# Side-chain replacements in a minibinder against an ASCH domain-containing protein

Target, an ASCH domain-containing protein: MIHEMHLYPEPFEKIKSGKKTIEIRLYDEKRQKVKVGDIIVFHKLPDNTETIKVEVLGLSIFKSFRDLFSNFDKSKFGHDRGLSIEKEIQMQRAYYSEEEEKKYGVVGIHIRLLNE

Starting minibinder: GLRLIEIIVKADVEKDDEILKIVRKVKKEAGLFNIIEFYLRKQRRVLVKVPLLEDEYISDENFRKVGEKIVEKLRERGFEIDSLKTYGEEDLQ

Computed backbone of the complex, before any changes:
């Protein structure tokens, strides 16, 4: 199955370069449809003209961003090693409220860049 | 105390969804929410991890039983289990 998603430039480039191997999302209804072996096409915001394709290698599903960040090296998210877990969580608040986090939980989508 | 269940299942990727549904059902019945799942394409294996969070309480005995029940249910569906391992905090340092 093929899924379409969007990324801001920084995470997009980090995935493209291999610096980021786990994408972070709420485990909302759209992400609940993502299965291991599926393809994701990420569109680079804001113009959506550049894309990358990835294969889903795995899913890590937790109640909270704290739990997700506690279970993987921060470099896999593309986060600097000096970044505190509190700041990693705080970065997510630009996109996701605490209420949404509690409602849906979170997912780390483990990805491999597909060569094209 | 025990902190992580790890199960490796011999399966093709097409079976991953069926395996995951079984794992989710058993762990949810035990009050555990979290799951880490990978498909190891070269090895043709599903790797499942069930971590125990700091704010979750379950006895070591009951945590081991969750892993054992998962394996039991998978074997009932005809899956071959490559390994079942349960790790304590010392193993994860």
């Amino acid at each position: 199955m093929i899924h379409e998603m969007h990324l801001y430039p920084e995470p997009f480039e980090k995935i493209k370069s291999g610096k980021k191997t786990i994408e972070i999302r709420l485990y909302d209804e759209k992400r609940q449809k993502v299965k291991v072996g599926d393809i994701i096409v990420f569109h680079k915001l804001p113009d959506n003209t550049e894309t990358i394709k990835v294969e889903v290698l795995g899913l890590s599903i937790f109640k909270s961003f704290r739990d997700l960040f506690s279970n993987f090296d921060k470099s896999k998210f593309g986060h600097d090693r000096g970044l505190s877990i509190e700041k990693e969580i705080q970065m997510q608040r630009a996109y996701y409220s605490e209420e949404e986090e509690k409602k849906y939980g979170v997912v780390g989508i483990h990805i491999r860049l597909l060569n094209e | 105390g025990l902190r992580l269940i790890e199960i490796i299942v011999k399966a093709d990727v097409e079976k991953d969804d069926e395996i995951l549904k079984i794992v989710r059902k058993v762990k949810k019945e035990a009050g555990l929410f979290n799951i880490i799942e990978f498909y190891l394409r070269k090895q043709r294996r599903v790797l499942v991890k069930v971590p125990l969070l700091e704010d979750e309480y379950i006895s070591d005995e009951n945590f081991r039983k969750v892993g054992e029940k998962i394996v039991e249910k998978l074997r009932e569906r005809g899956f071959e289990i490559d390994s079942l391992k349960t790790y304590g905090e010392e193993d994860l340092q």

All structures and binding effects here are model predictions, and experiments might show something different.

## E56W

Binder loop residue E56, which only grazes target K63, becomes tryptophan. Predicted binding is much weaker, so the starting design remains the current lead. The mutant cannot be placed reliably on the target, and the marginal original contact does not explain why.

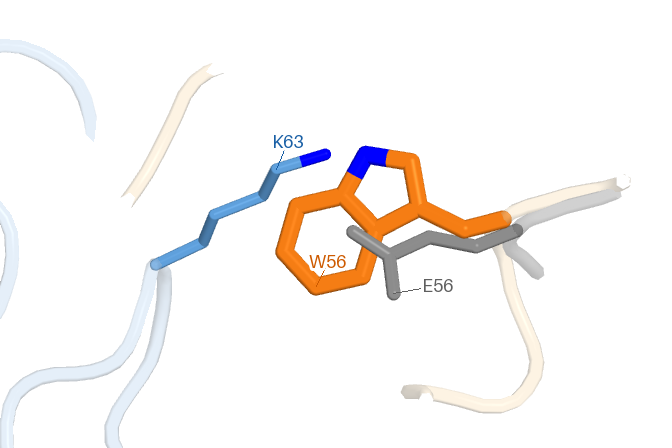
E56W overlaid on the earlier design's pose near target K63, with the old side chain gray, the new one orange and target residues blue. Throughout, dashed lines are the polar contacts of just the one model drawn; the text follows the consensus of the predictions, so the two can differ.

## N34E+E37D

Binder loop residue N34 rests against target F62 and hydrogen-bonds to the backbone of target K63, while E37, in the binder's second strand, pairs backbone to backbone with target L59. The calculation strongly disfavors replacing them with glutamate and aspartate. No dependable pose emerges. Losing the asparagine amide or introducing aspartate, a poor strand former, could each be responsible.

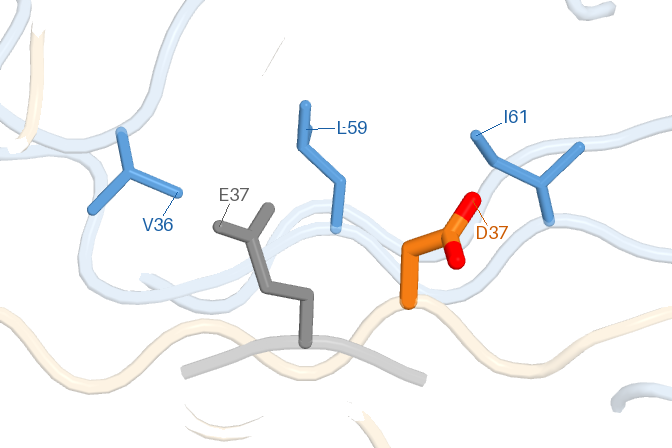
E37D beside target V36, L59 and I61.

## F33L+Y39L

Leucine replaces two binder aromatics: loop residue F33, which lies against target I61, F62 and K63, and strand residue Y39, whose backbone bonds to that of target L57. This mutant is expected to be a much weaker binder. Its placement is uncertain, and the loss cannot be assigned to either replacement alone.

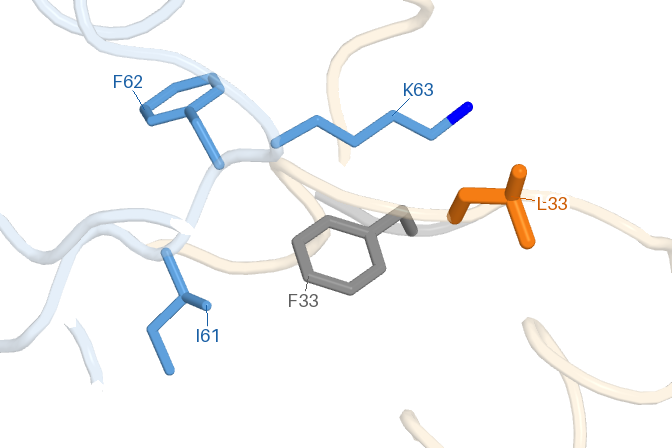
F33L overlaid on the earlier design's pose, with target I61, F62 and K63.

## N34L

Binder N34, which touches target F62 and bonds to the K63 backbone, now changes alone to leucine. Predicted binding is far weaker, and the model finds no convincing pose. Leucine is similar in size but its side chain cannot hydrogen-bond, suggesting that the polar amide helps anchor this loop.

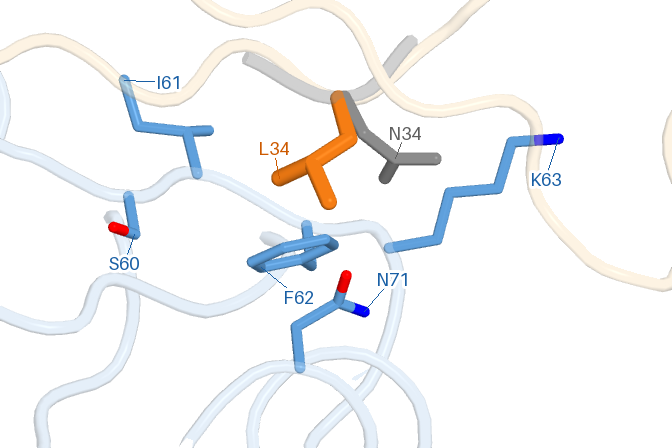
N34L overlaid on the earlier design's pose, among target S60, I61, F62, K63 and N71.

## E37I

Isoleucine replaces binder E37, whose only contact is its backbone hydrogen bond with target L59. The calculation strongly favors this mutant, which becomes the current lead. I37 keeps the bond and adds side-chain packing against L59, while binder L20 gains contact with target I61. A branched, nonpolar residue probably helps both by favoring strand geometry and by covering a leucine that glutamate suits poorly.

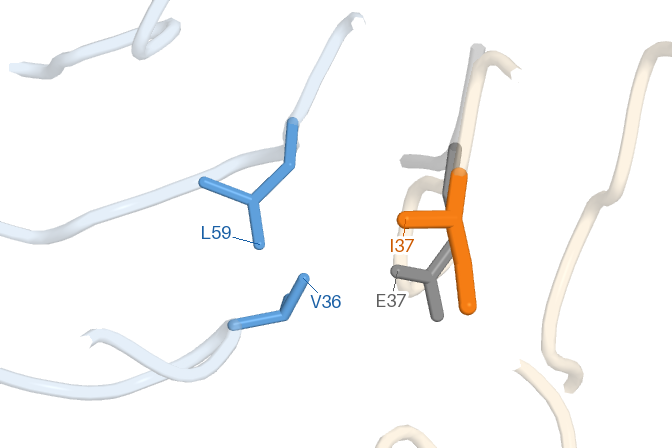
E37I with target V36 and L59.

## I37V

Binder I37, which both bonds to and rests against target L59, is shortened to valine. Predicted binding is weaker, so isoleucine stays. The backbone bond survives, but the packing disappears. Since valine also suits strands, isoleucine's extra reach appears to matter.

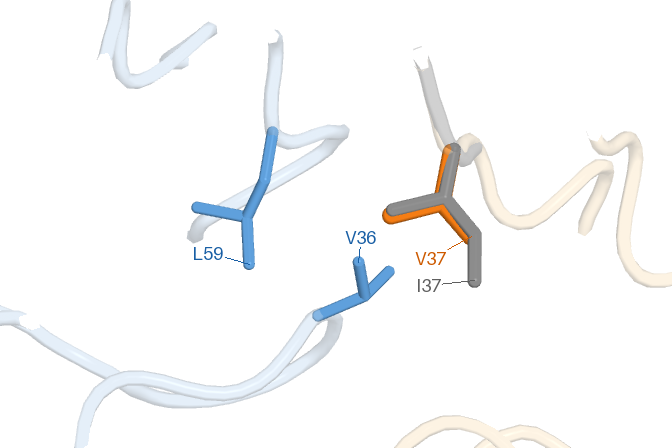
I37V with target V36 and L59.

## R24N

In the current lead, R24 on the binder's first helix only brushes target Y27 and I61. Replacing it with asparagine leaves predicted binding about the same, and the mutant is not kept. N24 has no consistent target contact, and binder I36 loses touch with target F72. The arginine apparently contributes little here.

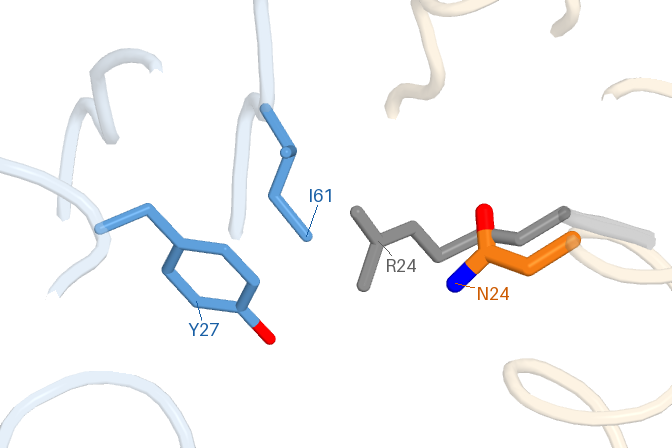
R24N near target Y27 and I61.

## D16A+I35V

Binder helix residue D16, which touches target V36 and hydrogen-bonds to its backbone, becomes alanine. Strand residue I35, which meets target I61 through backbone pairing and packing, becomes valine. The mutant is expected to be a much stronger binder, and both replacements enter the current lead.

A16 still touches V36 without the hydrogen bond, and V35 keeps both interactions with I61. Binder R24 and F33 gain packing against I61, while salt bridges from binder D17 to target K35 and binder D55 to target K63 disappear. Smaller side chains may let the surfaces settle together, and alanine may avoid the cost of burying a charge, but the two effects cannot be separated.

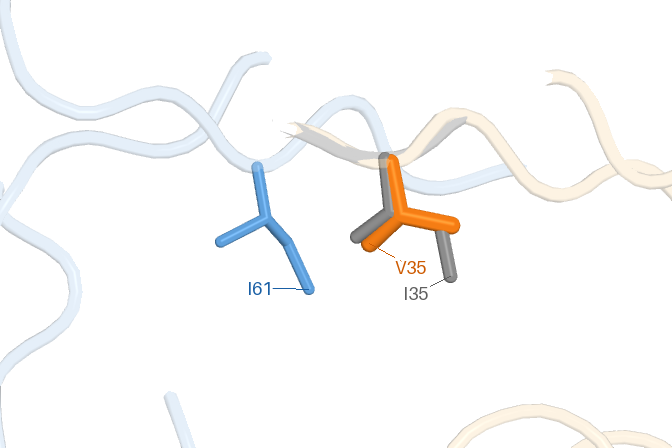
I35V against target I61.

## V35M

Methionine replaces binder V35, which pairs with and leans against target I61. The calculation has no clear preference, so valine remains. M35 preserves both interactions. Binder D55 regains its salt bridge with target K63, while binder R24 loses its packing against I61. Position 35 seems to accept differently shaped nonpolar side chains.

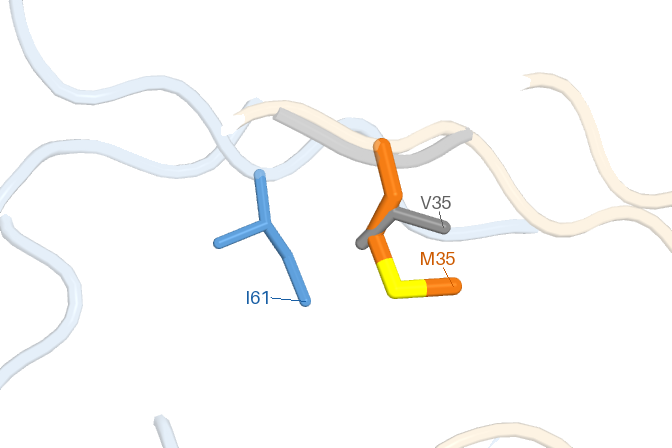
V35M against target I61.

## N34L in the D16A+I35V+E37I background

Leucine again replaces binder N34, which in the current lead still contacts target F62 and the K63 backbone. Predicted binding is much weaker, and asparagine stays. L34 touches F62 but loses the hydrogen bond. Binder F33 also loses its packing against target I61 and F62, as does binder P51 against F62. The amide probably positions the loop, supporting contacts beyond its own.

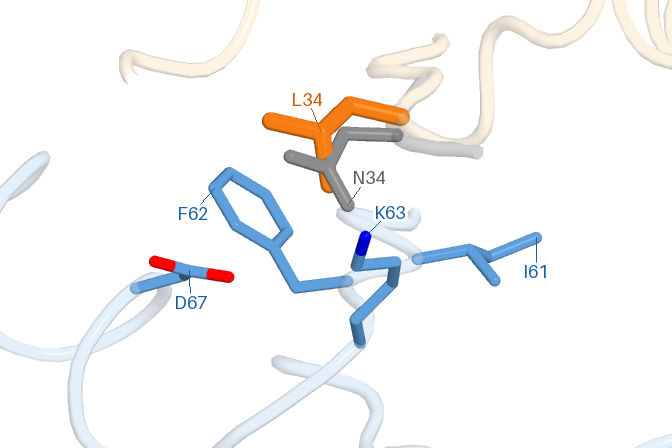
N34L among target I61, F62, K63 and D67.

## L53G

Binder loop residue L53 lies against target F62 and D67, and glycine removes its side chain. Predicted binding is stronger, making this mutant the current lead. G53 hardly contacts D67, but binder N34 and the backbone of binder E54 now hydrogen-bond to that aspartate. E54 also forms a salt bridge with target R66. Less bulk and more flexibility plausibly let the loop reach these polar partners.

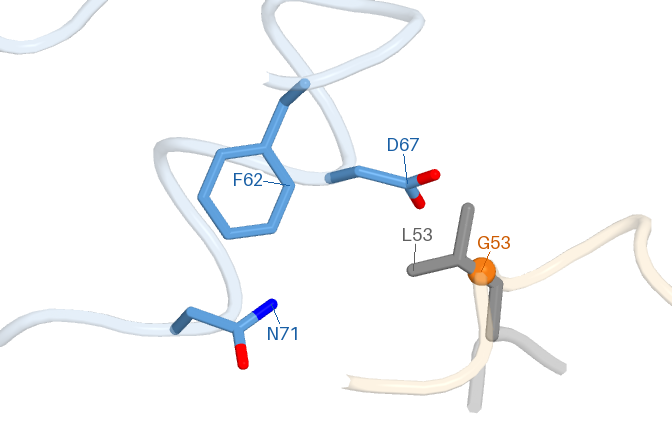
L53G near target F62, D67 and N71.

## F33E

Glutamate replaces binder F33, which spans target I61, F62 and K63. The mutant is expected to bind about as well as the current lead and is not carried forward. E33 touches only K63, and binder E54 loses its salt bridge with target R66. The ring seems dispensable in this background, perhaps because a negative charge near K63 offsets the losses.

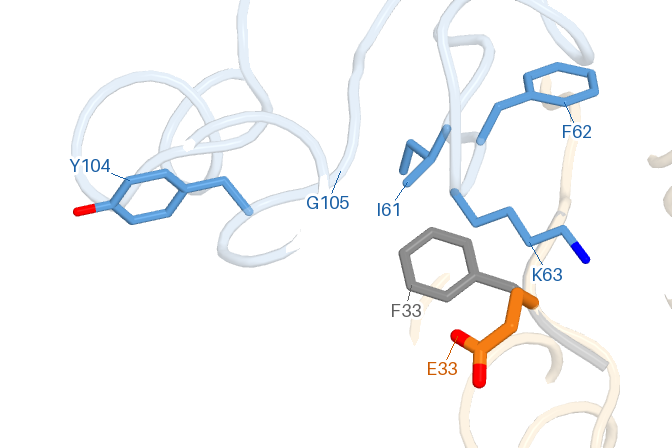
F33E with target I61, F62, K63, Y104 and G105.

## N34A+P51F

Alanine replaces binder N34, which now bonds to target D67 as well as the K63 backbone, and phenylalanine replaces P51 in the binder's third strand. Both old residues touch target F62. The calculation disfavors the pair, and neither is kept.

A34 retains only the F62 contact, while F51 leaves F62 and grazes target N71. Binder E54 loses its links to target R66 and D67, and binder R24 its packing against target I61. Removing the amide is a plausible cause, consistent with N34L, though P51F may contribute.

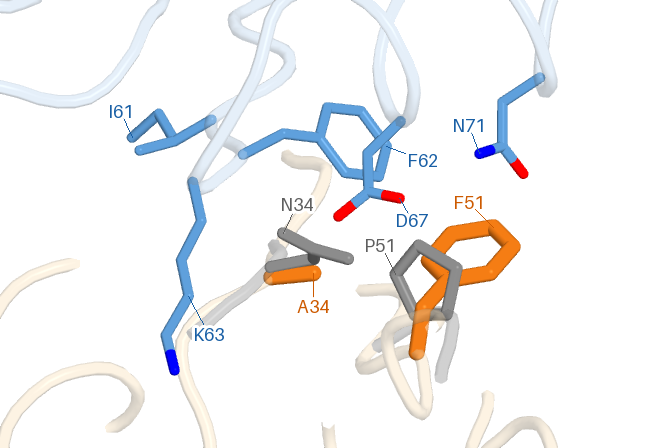
N34A+P51F among target I61, F62, K63, D67 and N71.

## L20Y+Y39W

Binder helix residue L20, resting against target I61, becomes tyrosine, while Y39, backbone-paired with target L57, becomes tryptophan. Predicted binding is essentially unchanged, and the current lead stands.

Both keep their old contacts. Y20 adds a hydrogen bond to target Y27, and W39 adds packing against target E55 and L57. Binder D17 regains its salt bridge with target K35, and binder R41 meets target R112. However, binder K21 approaches the like-charged K35, binder R24 and F33 lose packing against I61, and binder F38 loses target G58. These gains and losses may cancel.

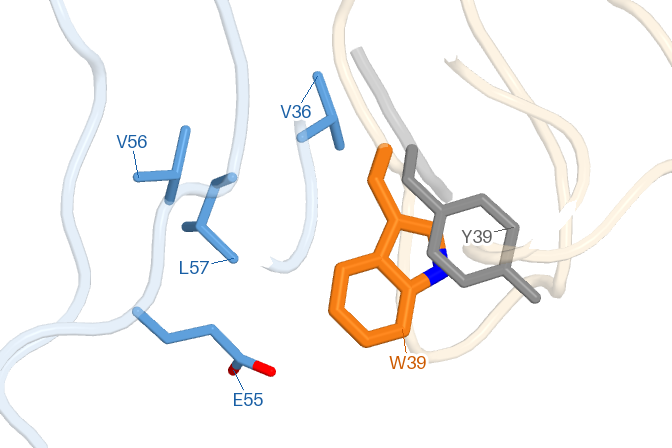
Y39W beside target V36, E55, V56 and L57.

## E54Q

Binder loop residue E54 forms a salt bridge with target R66 and a backbone hydrogen bond to target D67, whose negative charge lies near its own. Glutamine here is neither favored nor disfavored by the calculation, so glutamate stays. Q54 keeps the backbone bond, rests against R66 and hydrogen-bonds to target S70. That new bond and reduced repulsion may balance the lost salt bridge.

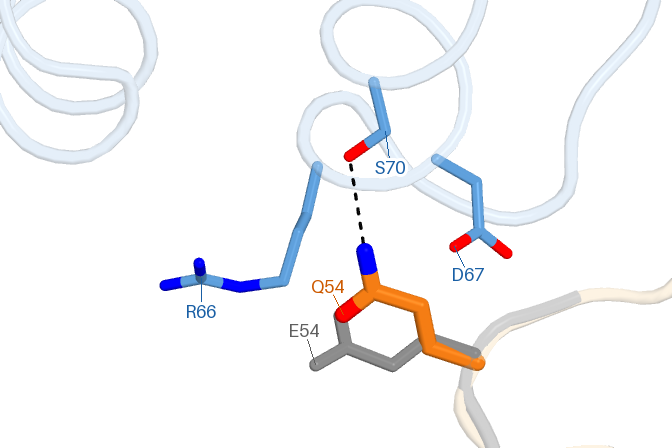
E54Q with target R66, D67 and S70.

## F38Y

Binder strand residue F38, covering target L57, G58 and H110, gains a hydroxyl as tyrosine. Expected binding is similar, and phenylalanine is retained. Y38 contacts L57 and H110 but no longer G58. The hydroxyl finds no hydrogen-bond partner on the target, which may explain the lack of benefit.

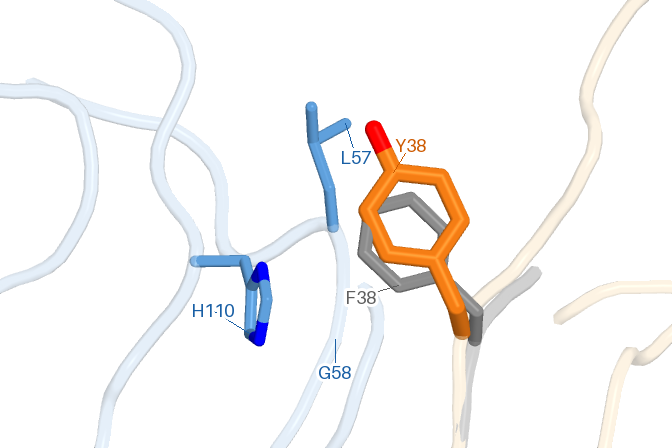
F38Y beside target L57, G58 and H110.

## D17T

Threonine replaces D17, a binder helix residue touching target K35. Predicted binding holds steady, and the current lead is unchanged. T17 makes the same contact, suggesting that a negative charge is unnecessary here.

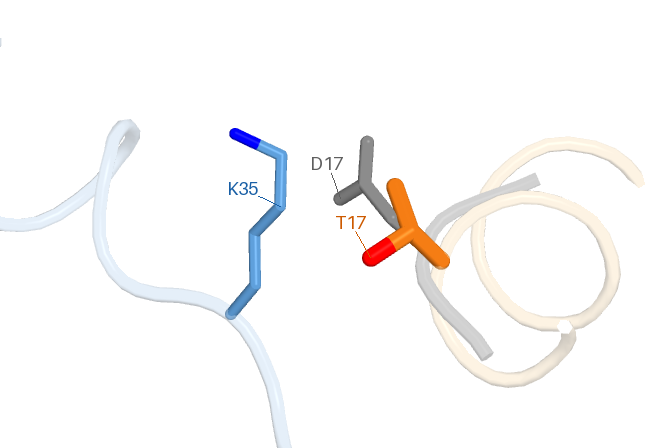
D17T next to target K35.

## D16A+I35V+E37I+L53G

The best design overall carries these four replacements and is expected to be a much stronger binder than the start.

Its sequence: GLRLIEIIVKADVEKADEILKIVRKVKKEAGLFNVIIFYLRKQRRVLVKVPLGEDEYISDENFRKVGEKIVEKLRERGFEIDSLKTYGEEDLQ

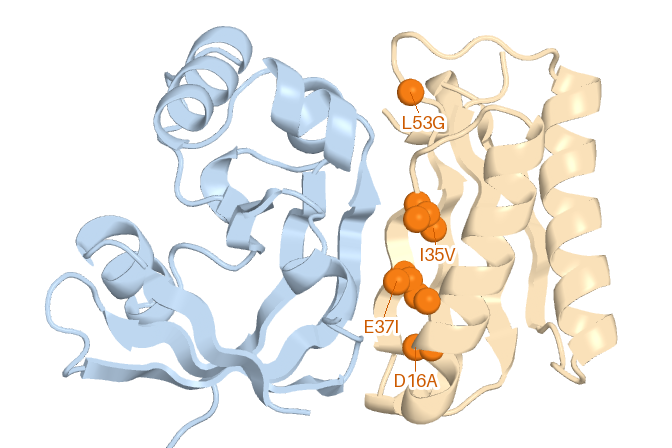
The whole final complex, with the target pale blue, the binder pale orange and the side chains that differ from the start as orange spheres.

## What this target wants from a binder

The predictions favor a binder strand whose positions 35, 37 and 39 pair with the backbone of target I61, L59 and L57. Position 37 does best with isoleucine, nonpolar and long enough to reach L59, while 35 accepts valine or methionine. Between them, binder I36 covers target S60, F62 and F72, and an aromatic ring at 38 covers L57 and H110. Alanine at binder position 16, against target V36, is favored together with valine at 35.

In the binder's loops, the predictions favor asparagine at 34, bonding to target D67 and the K63 backbone, and glycine at 53, which seems to let its neighbor reach target R66 and D67. Binder positions 17, 24, 33 and 54 each tolerate a polar alternative.

The calculations argue against removing the amide at 34, placing a shorter or acidic residue at 37, introducing tryptophan at 56, or combining leucines at 33 and 39. Larger side chains can add contacts without strengthening predicted binding, so each replacement is best judged by its effect on the whole interface.